Side-chain substitutions in a nanobody against a bacterial cupin

The target was a bacterial quercetin dioxygenase-like cupin family protein.

Target sequence: MTQPTIIRKHLLTATLGARQVTSVEIKEITFDSGQKAGLHLHPCPVTGYIVAGTAIMQIAGQEPLILKTGDAFYEPADTHIIEFSNYSAAEPMTFIAFYLLNGDQELIKML

Starting nanobody, numbered sequentially rather than by an antibody scheme: EVQLVESGGGLVQAGGSLRLSCVASGITVETAVLAWYRQPPGNERDWVATIIKGKTSEADSVKGRFTVSRDNAKNTLYLQMNSLEPEDTATYYCWDVMRVIWGQGTLVTVSS

Predicted complex (target, then binder):
């Protein structure tokens, strides 16, 4: 019986530029059906991964994205996020967010 | 059709103050989501402040020093900048967040 091959699937690359990152904070976040994050921005870059359910995300100036279970996403620092919400009326949506911090930056500014 | 025109930039000594204006046409400042951004020389644009329905939010680096306001009758957004530091040197832009429309920018130079 042959050994199984390690599968390395690329999900995304977030280009941070010359930004300094001194810590990473990780949160598991669950939105019940119909829950939404209002207009916001992050002082720090945020990457994430959809663990369960389906989200909709819209960065200002971009088309809305439907994020399915297994998708990764990136919210650049200092960028207005018009929409991030649970896309389903029937199921919860859970994602992991990785906040790439420089010093004592806030995680999110609700607008 | 839609335009945002910034003015009020210039040369100022550290510790000084300036008031920037952003005159809008083709949109209504009272109902729009408007923001100030700045681009320091050789750097990317940084968020400065956002106003929506009278609520203002400011970046930590300018909080307490910069104040956003508007004059609905003149359809104008303002940025009052106090206690200016050399690090505040940048081209300042007015931006309509929802329409993704930028002004032309106004240069602020803070000398030490």
């Amino acid at each position: 019986m042959t050994q199984p091959t390690i599968i390395r699937k690329h999900l995304l690359t977030a280009t941070l530029g010359a930004r300094q990152v001194t810590s990473v904070e990780i949160k598991e976040i669950t939105f019940d059906s119909g829950q939404k994050a209002g207009l916001h921005l992050h002082p720090c870059p945020v990457t994430g991964y959809i663990v369960a359910g389906t989200a909709i995300m819209q960065i200002a100036g971009q088309e809305p994205l439907i994020l399915k279970t297994g998708d990764a996403f990136y919210e650049p620092a200092d960028t207005h996020i018009i929409e991030f919400s649970n896309y389903s009326a029937a199921e919860p949506m859970t994602f992991i967010a990785f906040y790439l911090l420089n010093g004592d930056q806030e995680l999110i500014k609700m607008l | 059709e839609v335009q945002l025109v910034e003015s009020g930039g210039g040369l100022v000594q550290a510790g000084g103050s300036l008031r920037l204006s952003c005159v809008a046409s083709g949109i209504t400042v009272e109902t729009a989501v408007l923001a100030w951004y700045r681009q320091p020389p050789g750097n990317e644009r940084d968020w400065v402040a956002t106003i929506i329905k009278g609520k203002t939010s400011e970046a930590d680096s300018v909080k307490g020093r910069f104040t956003v306001s508007r004059d609905n009758a003149k359809n104008t957004l303002y940025l009052q900048m106090n206690s200016l530091e050399p690090e505040d040197t940048a081209t300042y832009y007015c931006w309509d967040v929802m329409r993704v429309i930028w002004g032309q920018g106004t240069l602020v130079t803070v000398s030490s």

None of these binders was made or assayed, and all structures and effects on binding are predictions.

The first round put glycine in place of Ser57 in the binder's CDR2 and isoleucine in place of Val100 in CDR3. The serine had grazed target Met110 and Leu111, while the valine lay against target Gly61. Predicted affinity fell sharply, and the starting design remained the parent sequence. No reliable binding arrangement emerged. Glycine may have loosened CDR2, or isoleucine may have fitted poorly against the target backbone.

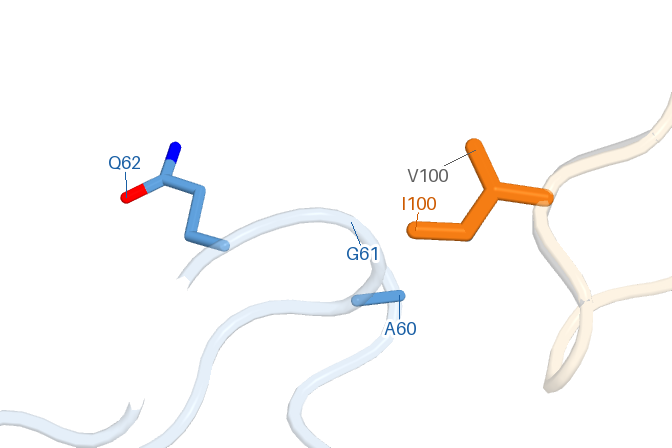
Isoleucine in place of Val100, overlaid on the parent pose near target Ala60, Gly61 and Gln62, with the old side chain gray, the new one orange and target residues blue. These views use one predicted model apiece and draw its polar contacts as dashes; the description keeps to bonds found in a majority of the models.

Round two placed isoleucine at both Val29, a CDR1 residue with no lasting target contact, and the lightly engaged Ser57. The modelled interface improved, and both substitutions were carried forward. Ile29 made no steady contact either, but Ile57 packed against target Lys109 and Leu111, and the binder's Ile52 and Lys55 also settled against Leu111. Added nonpolar surface around that leucine was the likely benefit, although the substitutions were not tried separately.

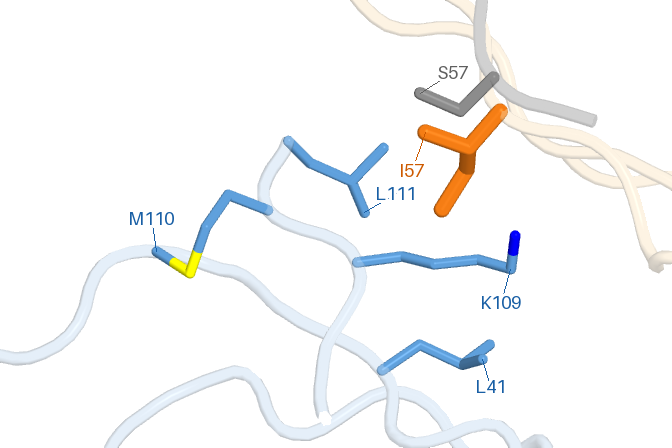
Isoleucine in place of Ser57, with target Leu41, Lys109, Met110 and Leu111.

Round three tried glutamine in place of Glu58, a CDR2 residue whose backbone hydrogen-bonded to target Lys109. The substitution was predicted to be harmless but offered no gain, so the parent sequence stood. Gln58 only brushed Lys109, which suggested that neither the bond nor the negative charge was essential.

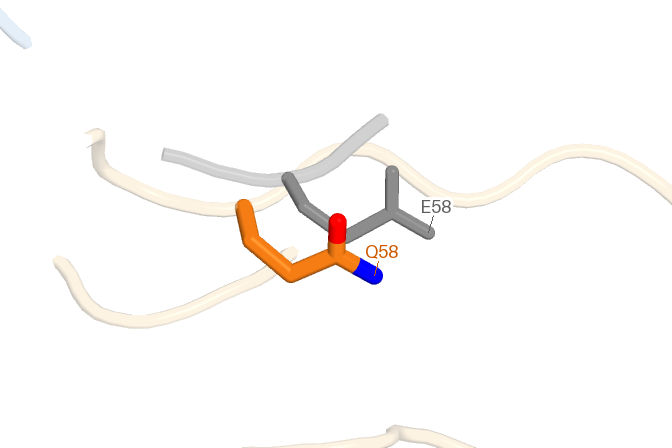
Glutamine in place of Glu58, with no target residue near enough to draw.

In round four, proline replaced Ala35, which lightly touched target His80 from CDR1, and aspartate replaced Glu58, with its backbone bond to target Lys109. The pair ranked far lower and was dropped. The binder could not be placed with confidence. Proline lacks a backbone amide hydrogen and may have disturbed the strand around position 35, though the shorter acid could also have contributed.

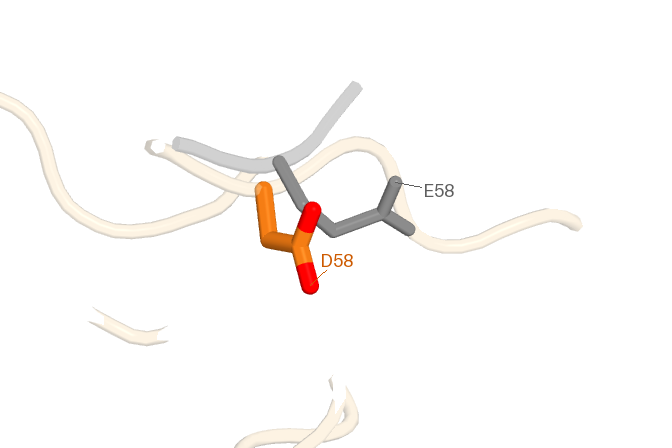
Aspartate in place of Glu58, with no target residue within drawing range.

Round five introduced leucine in place of Val33, a CDR1 residue resting on target Leu39, and phenylalanine in place of Ile57, which met target Lys109 and Leu111. Predicted affinity rose, and this variant became the parent sequence. Leu33 kept the contact with Leu39, and Phe57 kept that with Leu111. However, the binder's Thr50 and Lys55 no longer packed on Leu111, and Glu58 lost its backbone bond. Larger nonpolar side chains may have filled the space better, but the contacts alone did not explain the gain.

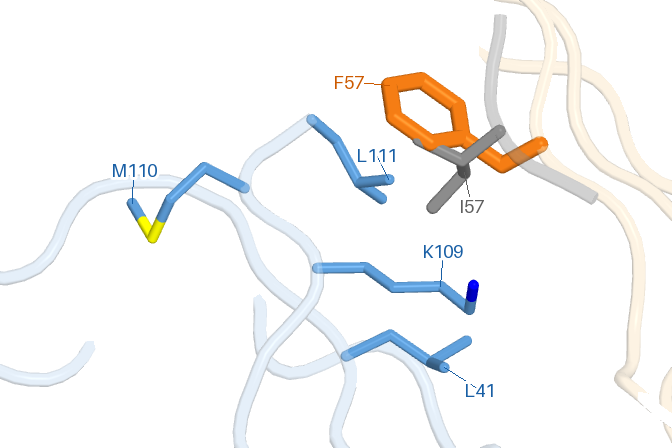
Phenylalanine in place of Ile57, beside target Leu41, Lys109, Met110 and Leu111.

Round six combined leucine in place of Phe57, which lay on target Leu111, with proline in place of Val100, the partner of target Gly61. The modelled interface deteriorated, and neither was kept. Leu57 reached both Lys109 and Leu111, while the binder regained the Glu58 backbone bond and a salt bridge from Asp60 to Lys109. In CDR3, however, Pro100 made no steady contact and Trp95 left target Ala60. Those losses plausibly outweighed the gains.

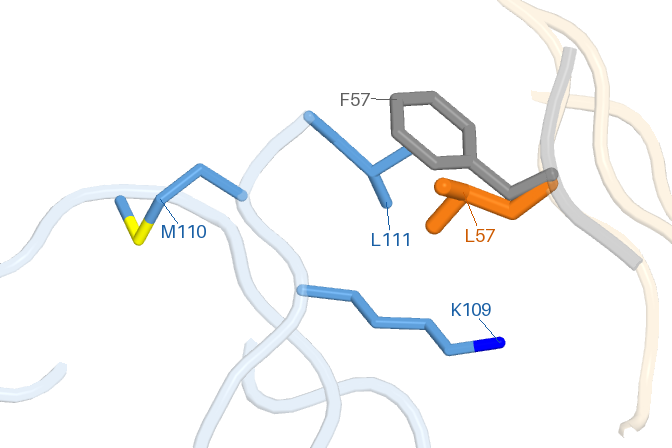
Leucine in place of Phe57, with target Lys109, Met110 and Leu111.

In round seven, tyrosine took the place of Phe57, the ring against target Leu111. The substitution was predicted to be harmful and was discarded. Tyr57 still packed on Leu111, so no lost contact accounted for the result. Its hydroxyl may have been partly buried without a hydrogen-bond partner.

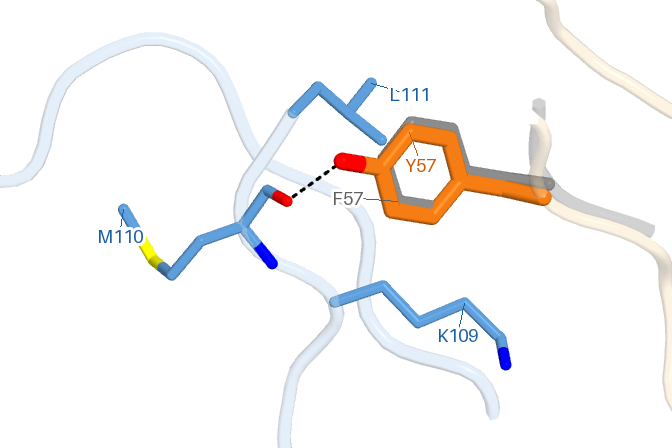
Tyrosine in place of Phe57, near target Lys109, Met110 and Leu111.

Round eight put proline in place of Leu33, which packed on target Leu39, and glutamine in place of Glu58, which by then only grazed target Lys109. This variant ranked lower, leaving the parent sequence unchanged. Both contacts persisted. Because Gln58 had been neutral in an earlier background, suspicion fell on proline, which offers less nonpolar reach than leucine and constrains the backbone.

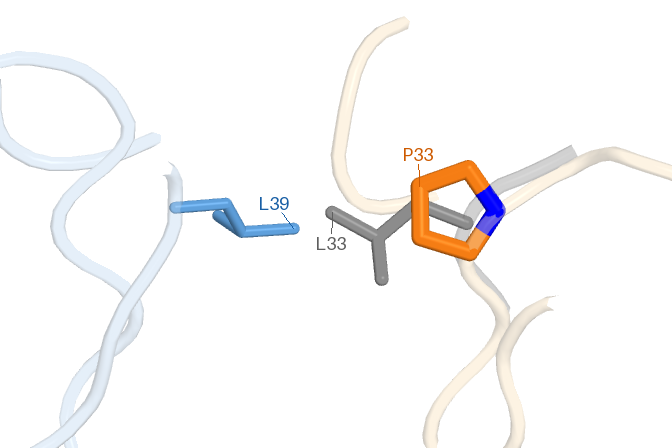
Proline in place of Leu33, next to target Leu39.

Round nine examined tryptophan in place of Phe57, again at the contact with target Leu111. Predicted affinity fell, and phenylalanine stayed. Trp57 touched Lys109 as well as Leu111, so wider contact was not enough. Together with the tyrosine result, this suggested that the site accommodated rings larger than phenylalanine poorly.

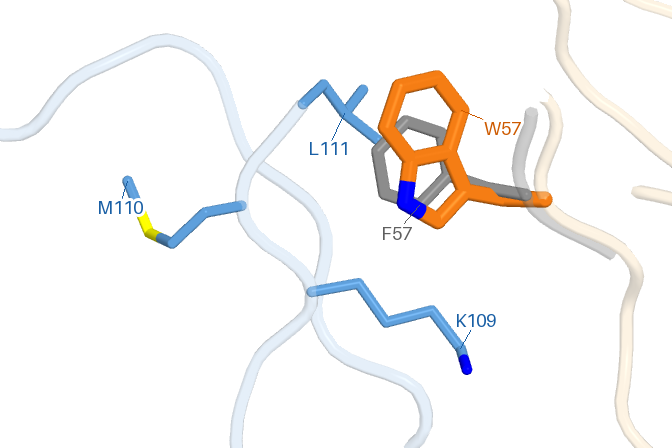
Tryptophan in place of Phe57, with target Lys109, Met110 and Leu111.

Round ten brought two substitutions to CDR2: leucine in place of Thr50, which hydrogen-bonded to target His80, and aspartate in place of Phe57, which covered target Leu111. They were predicted to be severely harmful and were abandoned. No dependable complex was obtained. Leucine could not supply the threonine's side-chain hydrogen bond, and aspartate put a charge where nonpolar packing had been, so either could have been responsible.

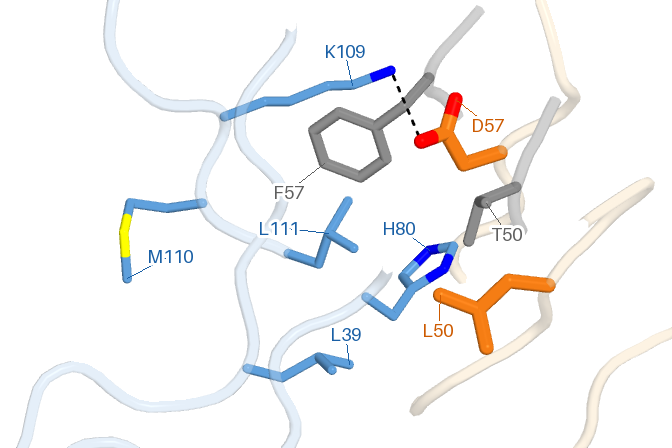
Leucine in place of Thr50 and aspartate in place of Phe57, with target Leu39, His80, Lys109, Met110 and Leu111.

Round eleven placed tyrosine at Ile52, a CDR2 residue lying against target Leu111. The modelled interface improved, making this the new parent sequence. Tyr52 spanned target Leu39 and Leu111, while the binder's Leu33 switched from the former to the latter. The broad ring probably covered this hydrophobic patch more fully than isoleucine had.

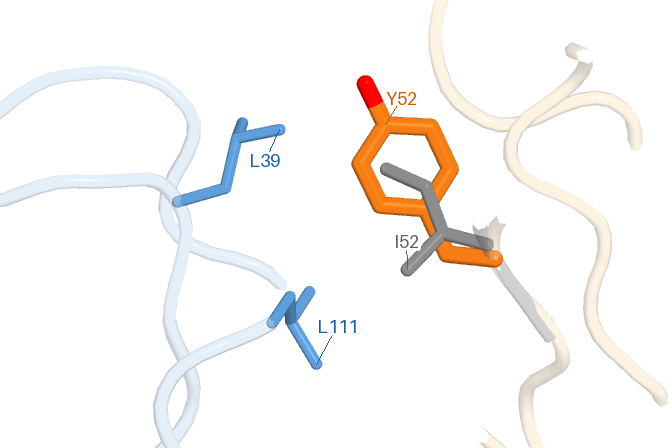
Tyrosine in place of Ile52, beside target Leu39 and Leu111.

Round twelve tried valine in place of Phe57, which in this background contacted target Lys109, Met110 and Leu111. Predicted affinity rose, and valine was retained. Val57 packed on Lys109 and Leu111, and its neighbors rearranged: Thr50 now packed against target His80 and Leu111, Leu33 returned from Leu111 to Leu39, and Tyr52 gave up Leu111. With a large ring already at position 52, a compact residue at 57 may have let CDR2 seat more closely.

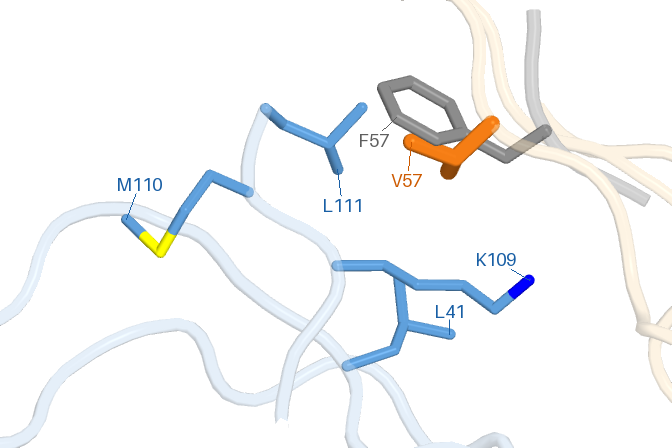
Valine in place of Phe57, with target Leu41, Lys109, Met110 and Leu111.

In round thirteen, tyrosine replaced Ala35, at the edge of target His80, and asparagine replaced Thr50, which hydrogen-bonded to that histidine and packed against it and target Leu111. The variant ranked much lower and was set aside. Its position on the target was uncertain. Tyrosine may have crowded the histidine, while asparagine, though able to form hydrogen bonds, lacks threonine's methyl group and branched shape.

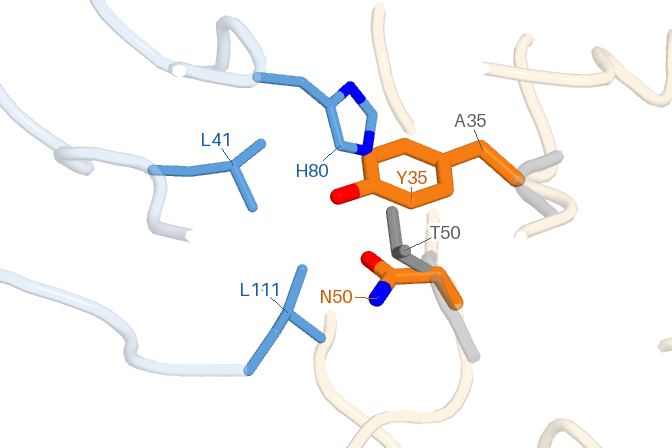
Asparagine in place of Thr50 and tyrosine in place of Ala35, overlaid on the parent pose with target Leu41, His80 and Leu111.

Round fourteen used asparagine in place of Leu33 and alanine in place of Val100, residues that packed on target Leu39 and Gly61, respectively. Predicted affinity dropped steeply, and the parent sequence was kept. No convincing pose was found. Both substitutions removed nonpolar surface, which probably weakened two separate parts of the interface at once.

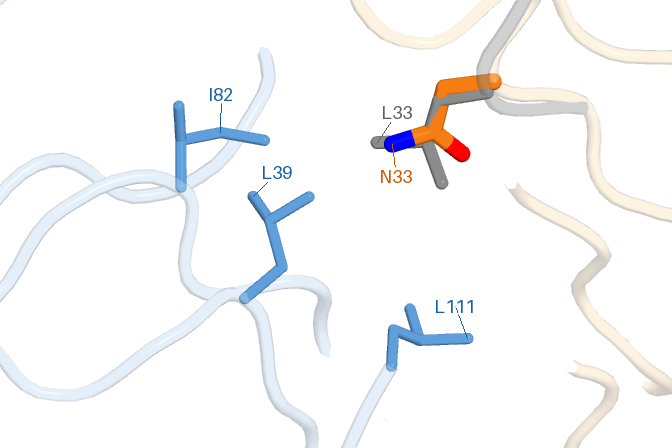
Asparagine in place of Leu33, overlaid on the parent pose near target Leu39, Ile82 and Leu111.

Round fifteen altered CDR3, with isoleucine in place of Trp95, which rested on target Ala60, and leucine in place of Met98, which lay against target Ile82. The modelled interface deteriorated, so neither was adopted. Leu98 preserved its contact, but Ile95 had no steady partner and Val100 lost target Gly61. The binder's Asp60 also came near the like-charged target Glu106. Removing the broad indole ring seemed the likelier cause, though it was not isolated.

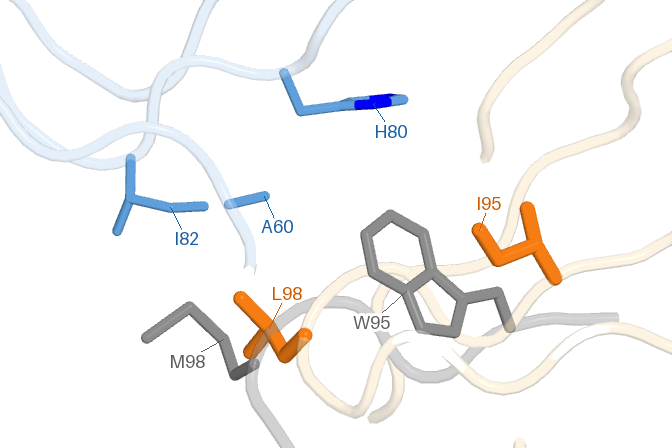
Isoleucine in place of Trp95 and leucine in place of Met98, with target Ala60, His80 and Ile82.

Round sixteen put phenylalanine in place of Leu33, against target Leu39, and isoleucine in place of Val97, a CDR3 residue against target His80. The combination was predicted to be very harmful and was not carried forward. It yielded no trustworthy binding arrangement. Both residues stayed hydrophobic but grew larger, so crowding at one or both sites was a reasonable inference.

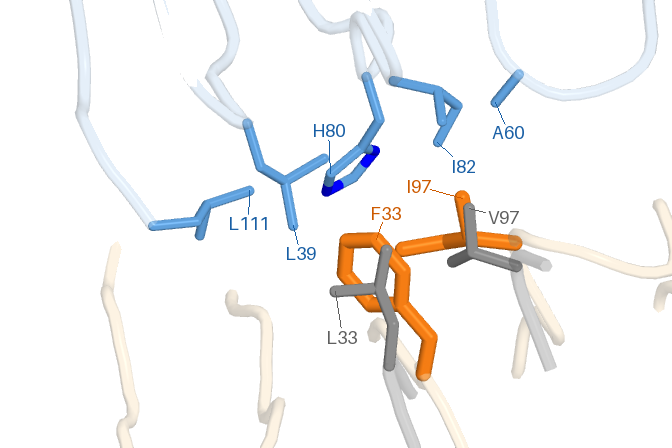
Phenylalanine in place of Leu33 and isoleucine in place of Val97, with target Leu39, Ala60, His80, Ile82 and Leu111.

Round seventeen tried serine in place of Tyr52, whose ring lay on target Leu39. The variant ranked far lower, and tyrosine was kept. Ser52 merely skimmed target Leu111, the binder shifted, and Thr50 no longer packed on target His80. The ring had apparently helped hold the surrounding interface in position.

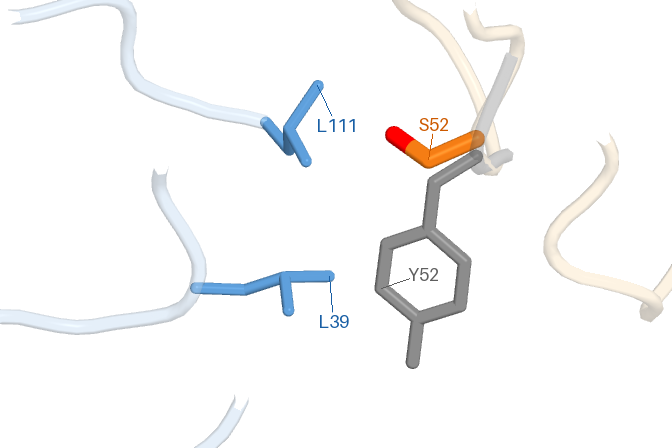
Serine in place of Tyr52, near target Leu39 and Leu111.

The best design was the parent sequence established in round twelve. It carried Ile29, Leu33, Tyr52 and Val57, ranked far higher than the start, and had a confidently predicted interface.

Final sequence: EVQLVESGGGLVQAGGSLRLSCVASGITIETALLAWYRQPPGNERDWVATIYKGKTVEADSVKGRFTVSRDNAKNTLYLQMNSLEPEDTATYYCWDVMRVIWGQGTLVTVSS

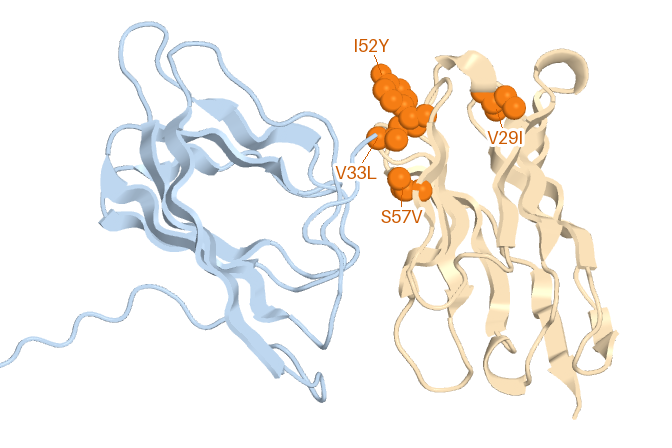
The final complex, with the target pale blue, the binder pale orange and side chains that differ from the start as orange spheres.

Overall, the predictions favored well-fitted hydrophobic cover for target Leu39 and Leu111. This came from a medium aliphatic residue at binder position 33, an aromatic ring at 52 and, alongside that ring, a compact nonpolar residue at 57. Target His80 was held by hydrogen bonds from Thr50 and framework Tyr37, with Val97 packed beside it. In CDR3, Trp95, Met98 and Val100 supplied nonpolar contacts to target Ala60, Ile82 and Gly61. Framework Trp47 lay against target Leu41, Asp78 and Lys109, while Asp60 and Lys63 formed salt bridges with target Lys109 and Glu106, although these framework residues were never varied.

The clearest things to avoid, according to the predictions, were serine at binder position 52 and tyrosine or tryptophan at 57. Paired substitutions gave less certain warnings against proline, asparagine or phenylalanine at 33, glycine or aspartate at 57, and replacing Ala35, Thr50, Trp95, Val97 or Val100. The modelled target rewarded nonpolar side chains sized to fit their neighbors, arranged around intact hydrogen bonds to its His80.